# Substitutions in a minibinder against an archaeal bifunctional nuclease family protein

The binder covered a surface built mainly from strands and loops of its target, a bifunctional nuclease family protein from Archaea. That surface ran from a tyrosine and its adjoining serine-rich loop, across a stretch of accessible backbone, to a cluster of acidic side chains.

Target sequence: MSFIEVEIYEVGRTGDGAIILLQGVDDMTEKVLPILCSPMQGGSIKMGMSQLENSRPHSHDLFVEIMNELGCALDKVLVTEMQDSVYYAELHLSRYTSDSSENLVLDARPSDSIAIAARVRSPIYVDEGLMETRGVSPSSFKKKE

Starting design, a helical minibinder of 90 residues: QNFRELMEIHLAAQNVRAEARSELREARESGNGDIESLKEILKQLREMLREIEKLRERSGITDEFLEEMYEALKRIAEEYEKLIEEAEKQ

Predicted complex (target, then binder):
Amino acid sequence: MSFIEVEIYEVGRTGDGAIILLQGVDDMTEKVLPILCSPMQGGSIKMGMSQLENSRPHSHDLFVEIMNELGCALDKVLVTEMQDSVYYAELHLSRYTSDSSENLVLDARPSDSIAIAARVRSPIYVDEGLMETRGVSPSSFKKKE
Amino acid sequence: QNFRELMEIHLAAQNVRAEARSELREARESGNGDIESLKEILKQLREMLREIEKLRERSGITDEFLEEMYEALKRIAEEYEKLIEEAEKQ
């Protein structure tokens, strides 16, 4: 099993929800992996991407603050599929103490993990097989005049 | 040692890597890169590599992330060196 590094190509609105499009950083084929989420989660990801301070912090901002206070930093996010239609993410963290560092892995929803990664500029990886089987052309989401 | 310093280097390294990857992609997609901008980012990459080296010497802590980050930054710096060299030949 291998992972490929991706970046957030776009966060768009869909009817009652939002969609995150992830694209391989070295992939010129333009495939994107679509991940559905709530509008609130899509908005949070956009806020993280912009690095602009919001008048009211999201709970993801509080999570990052708590991480920092506890000596934890996000190394990477891995996105994969746990069961057919259900996407899954792992937050890989380094926890530092005065005498050591250790690795921690937390399970999370992809939308939460991506929102946190955007804030701290952590790399995001997607299972290569998942991108291959579920990736689509970005023209599928192109807005028309 | 001081976990605050490790945290700061972790975050700084992530920022330098992210910026360097983004600028490298833009340079490749446009078919040109501003040589002075590329040199500035290469300078930042080399400074970050030195900071990680200094941390290794001071801390005595083996941190898997920082070792992987060091190798990643080295590879990116090599890509910058090649791109700058090619641009200066033109």

All structures and effects on binding were computed with a model, and none was measured.

In the starting design, helix 1 supplied most of the interface. Its Phe3, Leu6, Met7 and His10 gathered around target Tyr96, Gln14 hydrogen-bonded to the target backbone, and Arg17, Arg21 and Arg25 faced the acidic cluster of target Glu5, Glu7 and Asp26. Binder Ile61, Asp63, Glu64 and Phe65, in a loop and at the start of helix 3, added contacts nearby. Each variant was made from the best design up to that point, the current lead, and compared with it.

## Phe65→Thr

Phe65→Thr, applied to the starting design, yielded a looser predicted binder. In helix 3, the phenylalanine had rested against target Asp75. Threonine kept that contact and added a hydrogen bond to target Ser94, but elsewhere binder Met7, Gln14 and Ile61 lost their respective contacts with target Ala73, the Asp75 backbone and Asp99. The larger ring may have helped seat the surrounding interface. The starting design remained the lead.

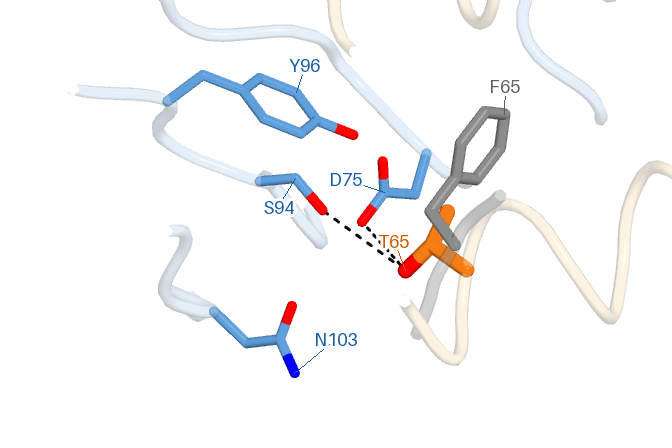
Phe65→Thr beside target Asp75, Ser94, Tyr96 and Asn103, with the old side chain in gray, the new one in orange and target residues in blue. Dashes in these pictures mark polar contacts in a single prediction; only those that persist from model to model count as bonds in the text.

## Gln1→Asn and Lys54→Arg

Per the model, Gln1→Asn with Lys54→Arg probably left recognition of the target intact. The terminal Gln1 had only grazed target Ser98, and asparagine made no lasting contact. Position 54, in helix 2, engaged the target with neither side chain. A salt bridge from binder Glu19 to target Arg121 and a hydrogen bond from binder Arg25 to target Gln23 appeared without evident benefit, and the pair was not kept.

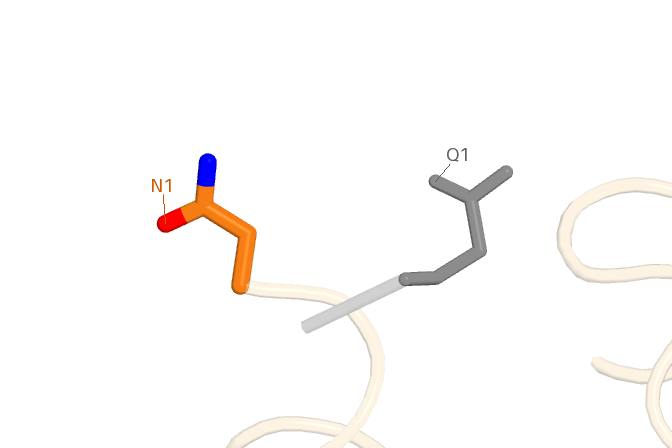
Gln1→Asn, with the old binder laid onto the new pose and no target residue near enough to draw.

## Phe3→Ile and Asp63→Asn

For the variant carrying Phe3→Ile and Asp63→Asn, the predicted affinity improved. Near the start of helix 1, isoleucine retained the phenylalanine's contacts with target Tyr96 and Thr97 but no longer reached Gly71. In the binder loop, Asn63 preserved the hydrogen bonds to target Tyr96 and Ser101, without the aspartate's close packing. Binder Asn2 gained a hydrogen bond to the backbone of target Ser98, while binder Glu64 lost its bond to target Asn103. Binder His10 now leaned against target Asp75, and its hydrogen bond to that residue gave way to one with the Leu74 backbone.

Removing a negative charge near the target loop bearing Asp99 may have helped, but neither substitution was tested alone. Both were carried forward in the new lead.

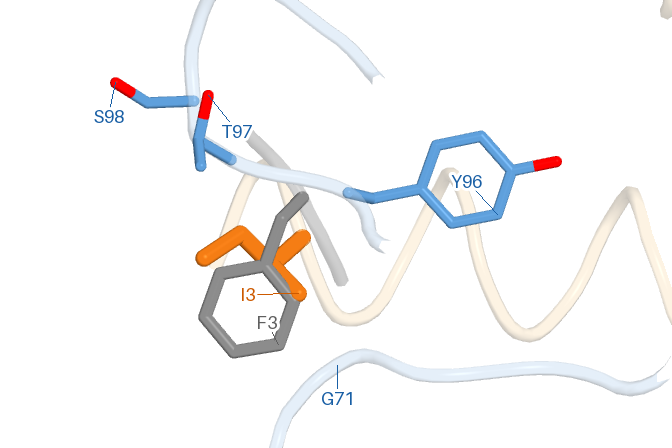
Phe3→Ile beside target Gly71, Tyr96, Thr97 and Ser98.

## Arg17→Phe

Introduced into the current lead, Arg17→Phe was a large setback for predicted binding. The arginine in helix 1 had formed a salt bridge with target Glu5, and with phenylalanine the binder could not be placed reliably. An uncharged ring cannot pair with a carboxylate in this way, which suggested that the salt bridge was an important anchor. Arg17 was retained.

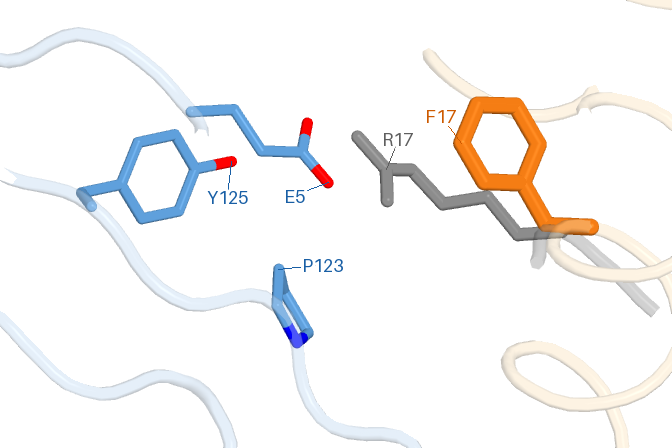
Arg17→Phe, with the variant laid onto the earlier design's pose, near target Glu5, Pro123 and Tyr125.

## Asn2→Leu

When Asn2→Leu was tried, modelled binding held steady. At the beginning of helix 1, asparagine had hydrogen-bonded to the backbone of target Ser98, which leucine only brushed. Binder His10 regained its bond to target Asp75. The peripheral bond to Ser98 therefore seemed dispensable or easily offset, and the lead was unchanged.

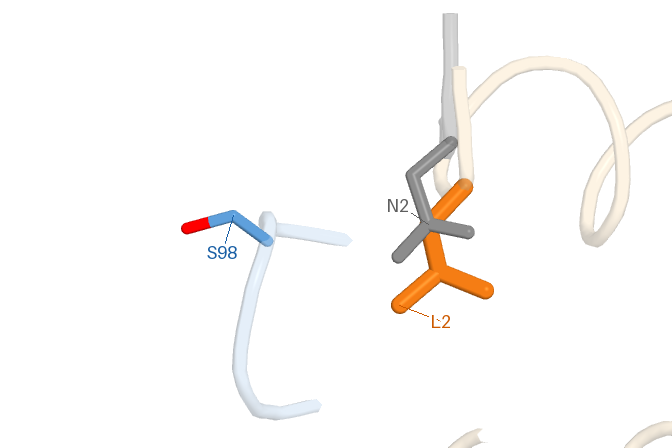
Asn2→Leu beside target Ser98.

## Leu6→Tyr

Leu6→Tyr yielded a binder predicted to be equivalent to the current lead. Both side chains lay against target Tyr96 from helix 1, and tyrosine also hydrogen-bonded to the backbone of target Ser98. Farther along the helix, binder Leu11 lost touch with target Val120. Position 6 apparently had room for a ring, but the added bond brought no net gain, and leucine stayed.

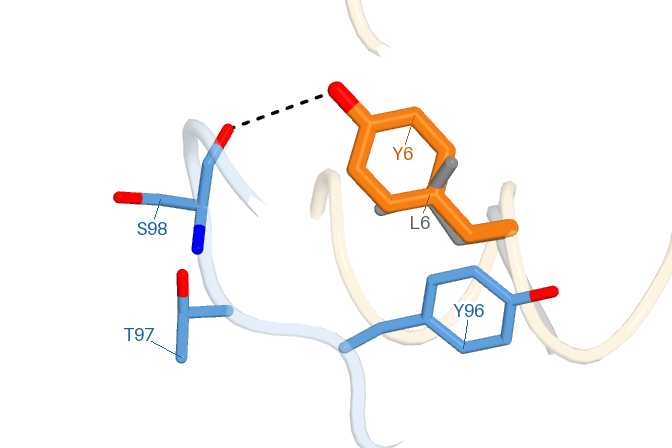
Leu6→Tyr beside target Tyr96, Thr97 and Ser98.

## His10→Trp

Per the model, His10→Trp probably impaired recognition of the target severely. This helix 1 histidine had nestled among target Ala73, Asp75 and Tyr96, hydrogen-bonding to Tyr96 and the Leu74 backbone. The tryptophan variant gave no trustworthy binding arrangement. An indole was likely too bulky for the site and unable to reproduce the imidazole's bonding geometry, and His10 was kept.

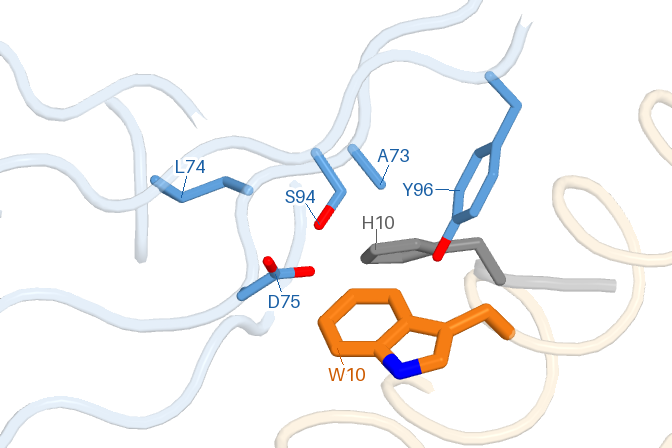
His10→Trp with target Ala73, Leu74, Asp75, Ser94 and Tyr96.

## Ala18→Gln and Ile61→Val

For the variant combining Ala18→Gln and Ile61→Val, the computed affinity declined. In helix 1, glutamine met target Arg121, as alanine had. In the binder loop, the shorter valine kept the contact with target Asp99 but lost Ser100, and binder Leu11 also parted from target Val120. This variant alone could not show which substitution was responsible, and neither was adopted.

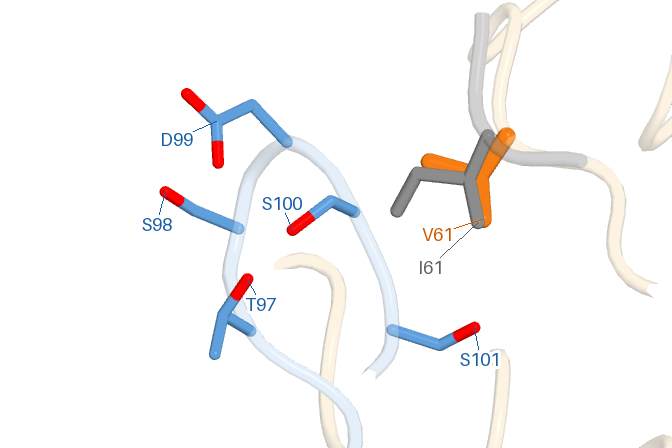
Ile61→Val beside the target segment from Thr97 to Ser101.

## Gln14→Leu

Introduced into the current lead, Gln14→Leu was an improvement for predicted binding. From the middle of helix 1, glutamine had touched target Ser122 and hydrogen-bonded to the backbone of Leu74 and Asp75. Leucine kept only the Ser122 contact, and binder Leu11 lost its contact with target Val120.

The contacts alone did not explain the gain. One possibility is that leucine filled the space well while avoiding the cost of stripping water from an amide, a cost that hydrogen bonds do not always repay. The variant became the lead, now carrying Ile3, Leu14 and Asn63.

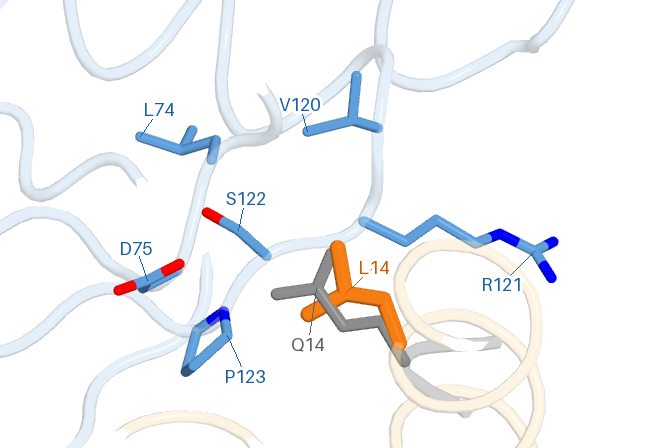
Gln14→Leu with target Leu74, Asp75 and Val120 through Pro123.

## Met7→Leu and Arg21→Leu

When Met7→Leu and Arg21→Leu were tried together in helix 1, modelled binding dropped sharply. Methionine had stretched across target Asn68, Gly71, Cys72, Ala73 and Tyr96, and arginine had formed salt bridges with target Glu5 and Asp26. The variant docked differently, with Leu7 against target Phe63, Leu70 and Leu106 and with Leu21 lacking a stable partner. Loss of the flexible methionine, the positive charge or both could have undone the original fit. The pair was discarded.

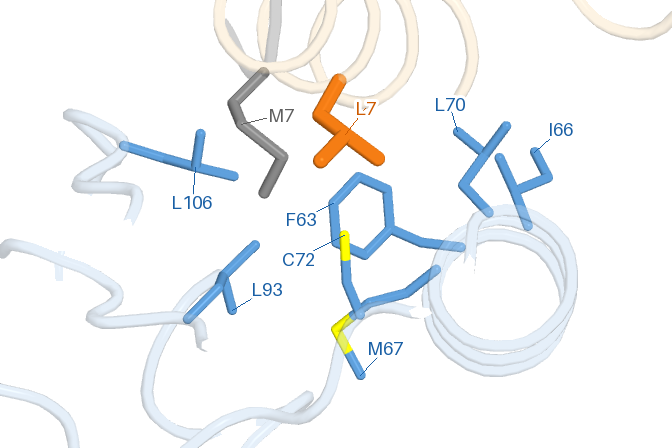
Met7→Leu, with the old binder laid onto the new pose, among target residues including Phe63, Leu70 and Leu106.

## Asn32→Phe

Asn32→Phe yielded a binder expected to match the current lead. Neither side chain at this loop position made a persistent contact with the target, so the added hydrophobic surface presumably had nothing to bind. The substitution was not carried forward.

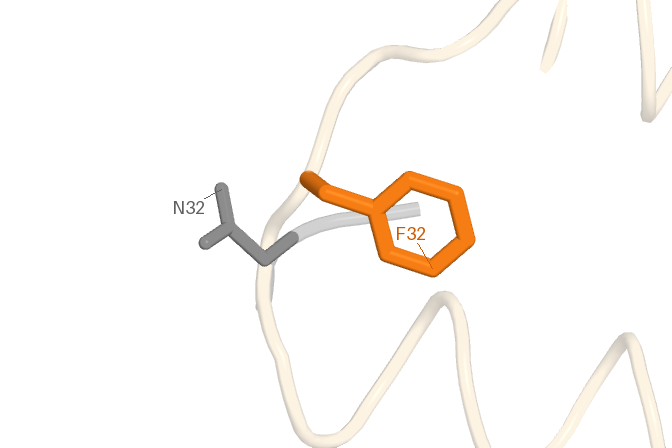
Asn32→Phe, with no target residue close enough to be shown.

## Leu14→Arg

Per the model, Leu14→Arg probably weakened recognition of the target by a wide margin. Where leucine had touched target Ser122, arginine also lay against Val120 and Arg121 and hydrogen-bonded to the backbone of Leu74 and Val120. However, binder Met7 lost target Ala73, binder His10 lost its bond to target Leu74, and binder Ile61 lost target Ser100, although binder Arg25 gained packing against target Glu7. A long, charged side chain beside target Arg121 may have been costly to bury and disruptive to its neighbours. The lead kept Leu14.

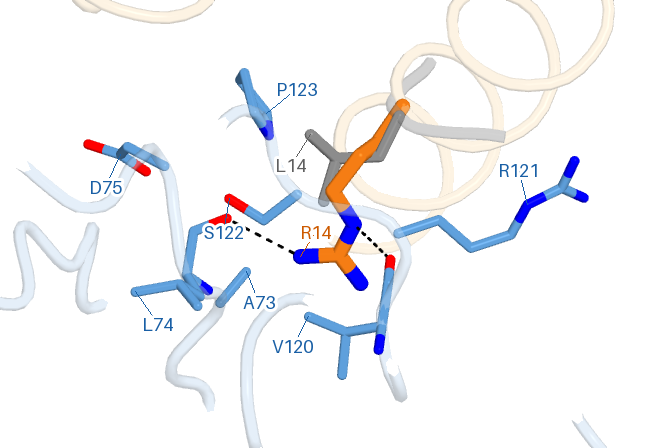
Leu14→Arg with target Ala73 through Asp75 and Val120 through Pro123.

## Arg17→His

For the Arg17→His variant, the predicted affinity declined steeply. In the current lead, arginine paired with target Glu5 and lay against Pro123. Histidine held no stable contact, and the binder adopted another pose. Being shorter and mostly uncharged, it probably failed to supply the reach and charge that phenylalanine had also lacked. Arginine again stayed.

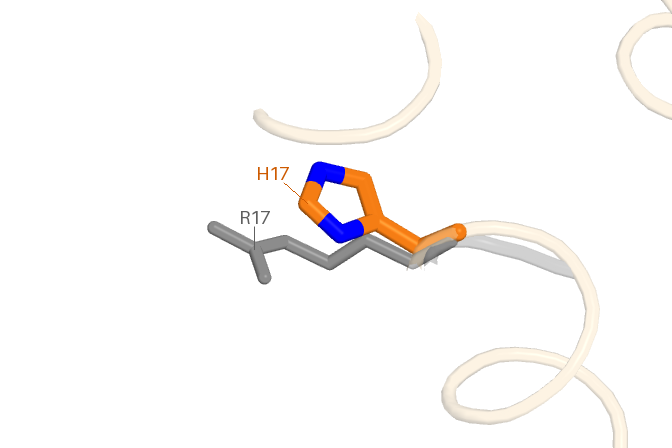
Arg17→His, with the old binder laid onto the new pose and no target residue within drawing range.

## Ile61→Val

Introduced on its own, Ile61→Val was a neutral change for predicted binding. The loop residue again kept target Asp99 and gave up Ser100, and the salt bridge from binder Arg21 to target Asp26 also disappeared. This pointed to Ala18→Gln, or the combination, as the cause of the earlier decline, although the lead had since changed at position 14. Valine was not adopted.

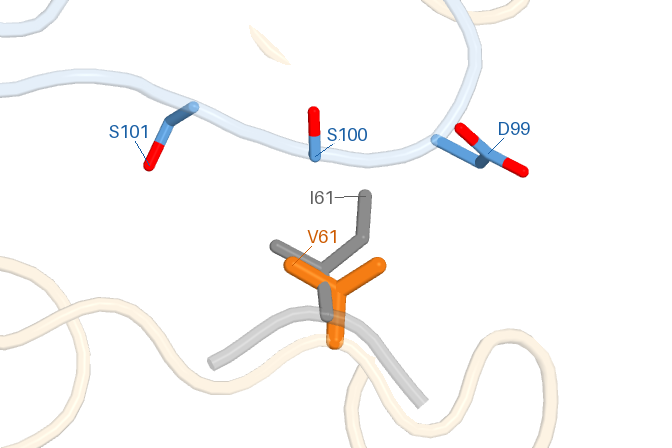
Ile61→Val beside target Asp99, Ser100 and Ser101.

## Asn63→Gln

When Asn63→Gln was tried, binding fell, per the model. In the current lead, this loop asparagine hydrogen-bonded to target Ser101. Glutamine kept that bond and added contact with target Tyr96, while binder Glu64 regained its bond to target Asn103. These gains did not account for the decline, though the longer side chain may have been harder to hold in place. Asn63 was retained.

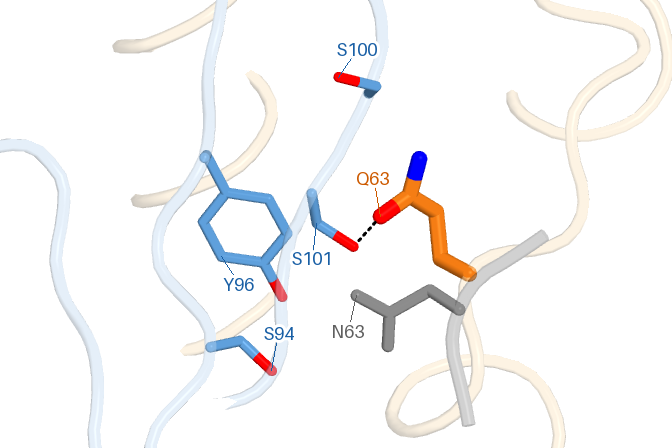
Asn63→Gln beside target Ser94, Tyr96, Ser100 and Ser101.

## Leu14→Gly

Leu14→Gly yielded a far looser binder in the prediction. The contact with target Ser122 vanished, glycine scarcely reached target Arg121, and the binder shifted on the surface. Removing the side chain probably left a gap, and glycine may also have destabilized helix 1. The lead was unchanged.

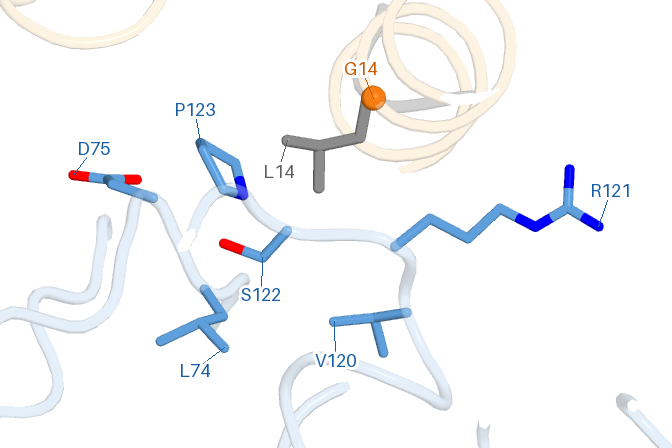
Leu14→Gly with target Leu74, Asp75 and Val120 through Pro123.

## Leu14→Val

Per the model, Leu14→Val probably impaired recognition of the target. Valine touched target Arg121 as well as leucine's partner Ser122, but binder Ile61 lost target Ser100. The penalty was smaller than with arginine or glycine. Nonpolar character alone seemed insufficient, perhaps because the shorter, β-branched valine fitted both the site and the helix less well. Leu14 was kept.

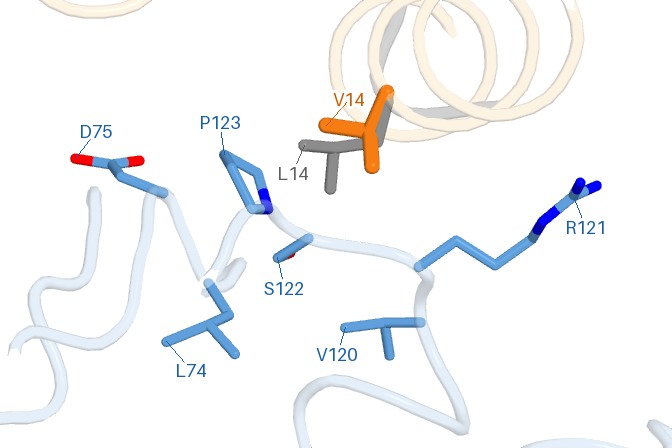
Leu14→Val with target residues including Leu74, Asp75, Arg121 and Ser122.

## The final design: Phe3→Ile, Gln14→Leu and Asp63→Asn

The best design overall carried Phe3→Ile, Gln14→Leu and Asp63→Asn. It was predicted to bind far better than the starting design, and its interface was modelled with confidence.

Final sequence: QNIRELMEIHLAALNVRAEARSELREARESGNGDIESLKEILKQLREMLREIEKLRERSGITNEFLEEMYEALKRIAEEYEKLIEEAEKQ

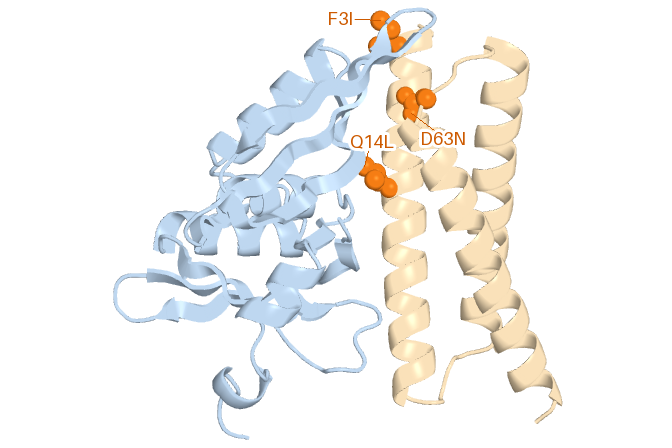
The whole final complex, with the target in pale blue, the binder in pale orange and the side chains that differ from the start as orange spheres.

## What the predictions favored against this target

The predictions favored a helix presenting different chemistry to each part of the site. Around target Tyr96 and Thr97, the best design used nonpolar Ile3, Leu6 and Met7, followed by a compact, hydrogen-bonding His10. In the middle, beside target Arg121 and Ser122, leucine was preferred at binder position 14, and a small residue probably suited position 18. Facing target Glu5, Glu7 and Asp26 were the long, positive side chains of Arg17, Arg21 and Arg25. Of these, Arg17 had the clearest support, since Arg21 was changed only together with Met7, and Arg25 was never varied.

Outside that helix, the favored binder had asparagine at position 63 to bond with target Ser101, phenylalanine at 65 against target Asp75, and either isoleucine or valine at 61. The substitutions tried at binder positions 1, 2, 6, 32 and 54 made little predicted difference.

The predictions argued against tryptophan at binder position 10, against arginine, glycine or valine in place of Leu14, and against giving up Arg17 or replacing Met7 and Arg21 together with leucine. They also disfavored lengthening Asn63 to glutamine and shrinking Phe65 to threonine. Added hydrogen bonds were a poor guide on this surface, where predicted binding appeared to depend more on matching side-chain size and charge to each site.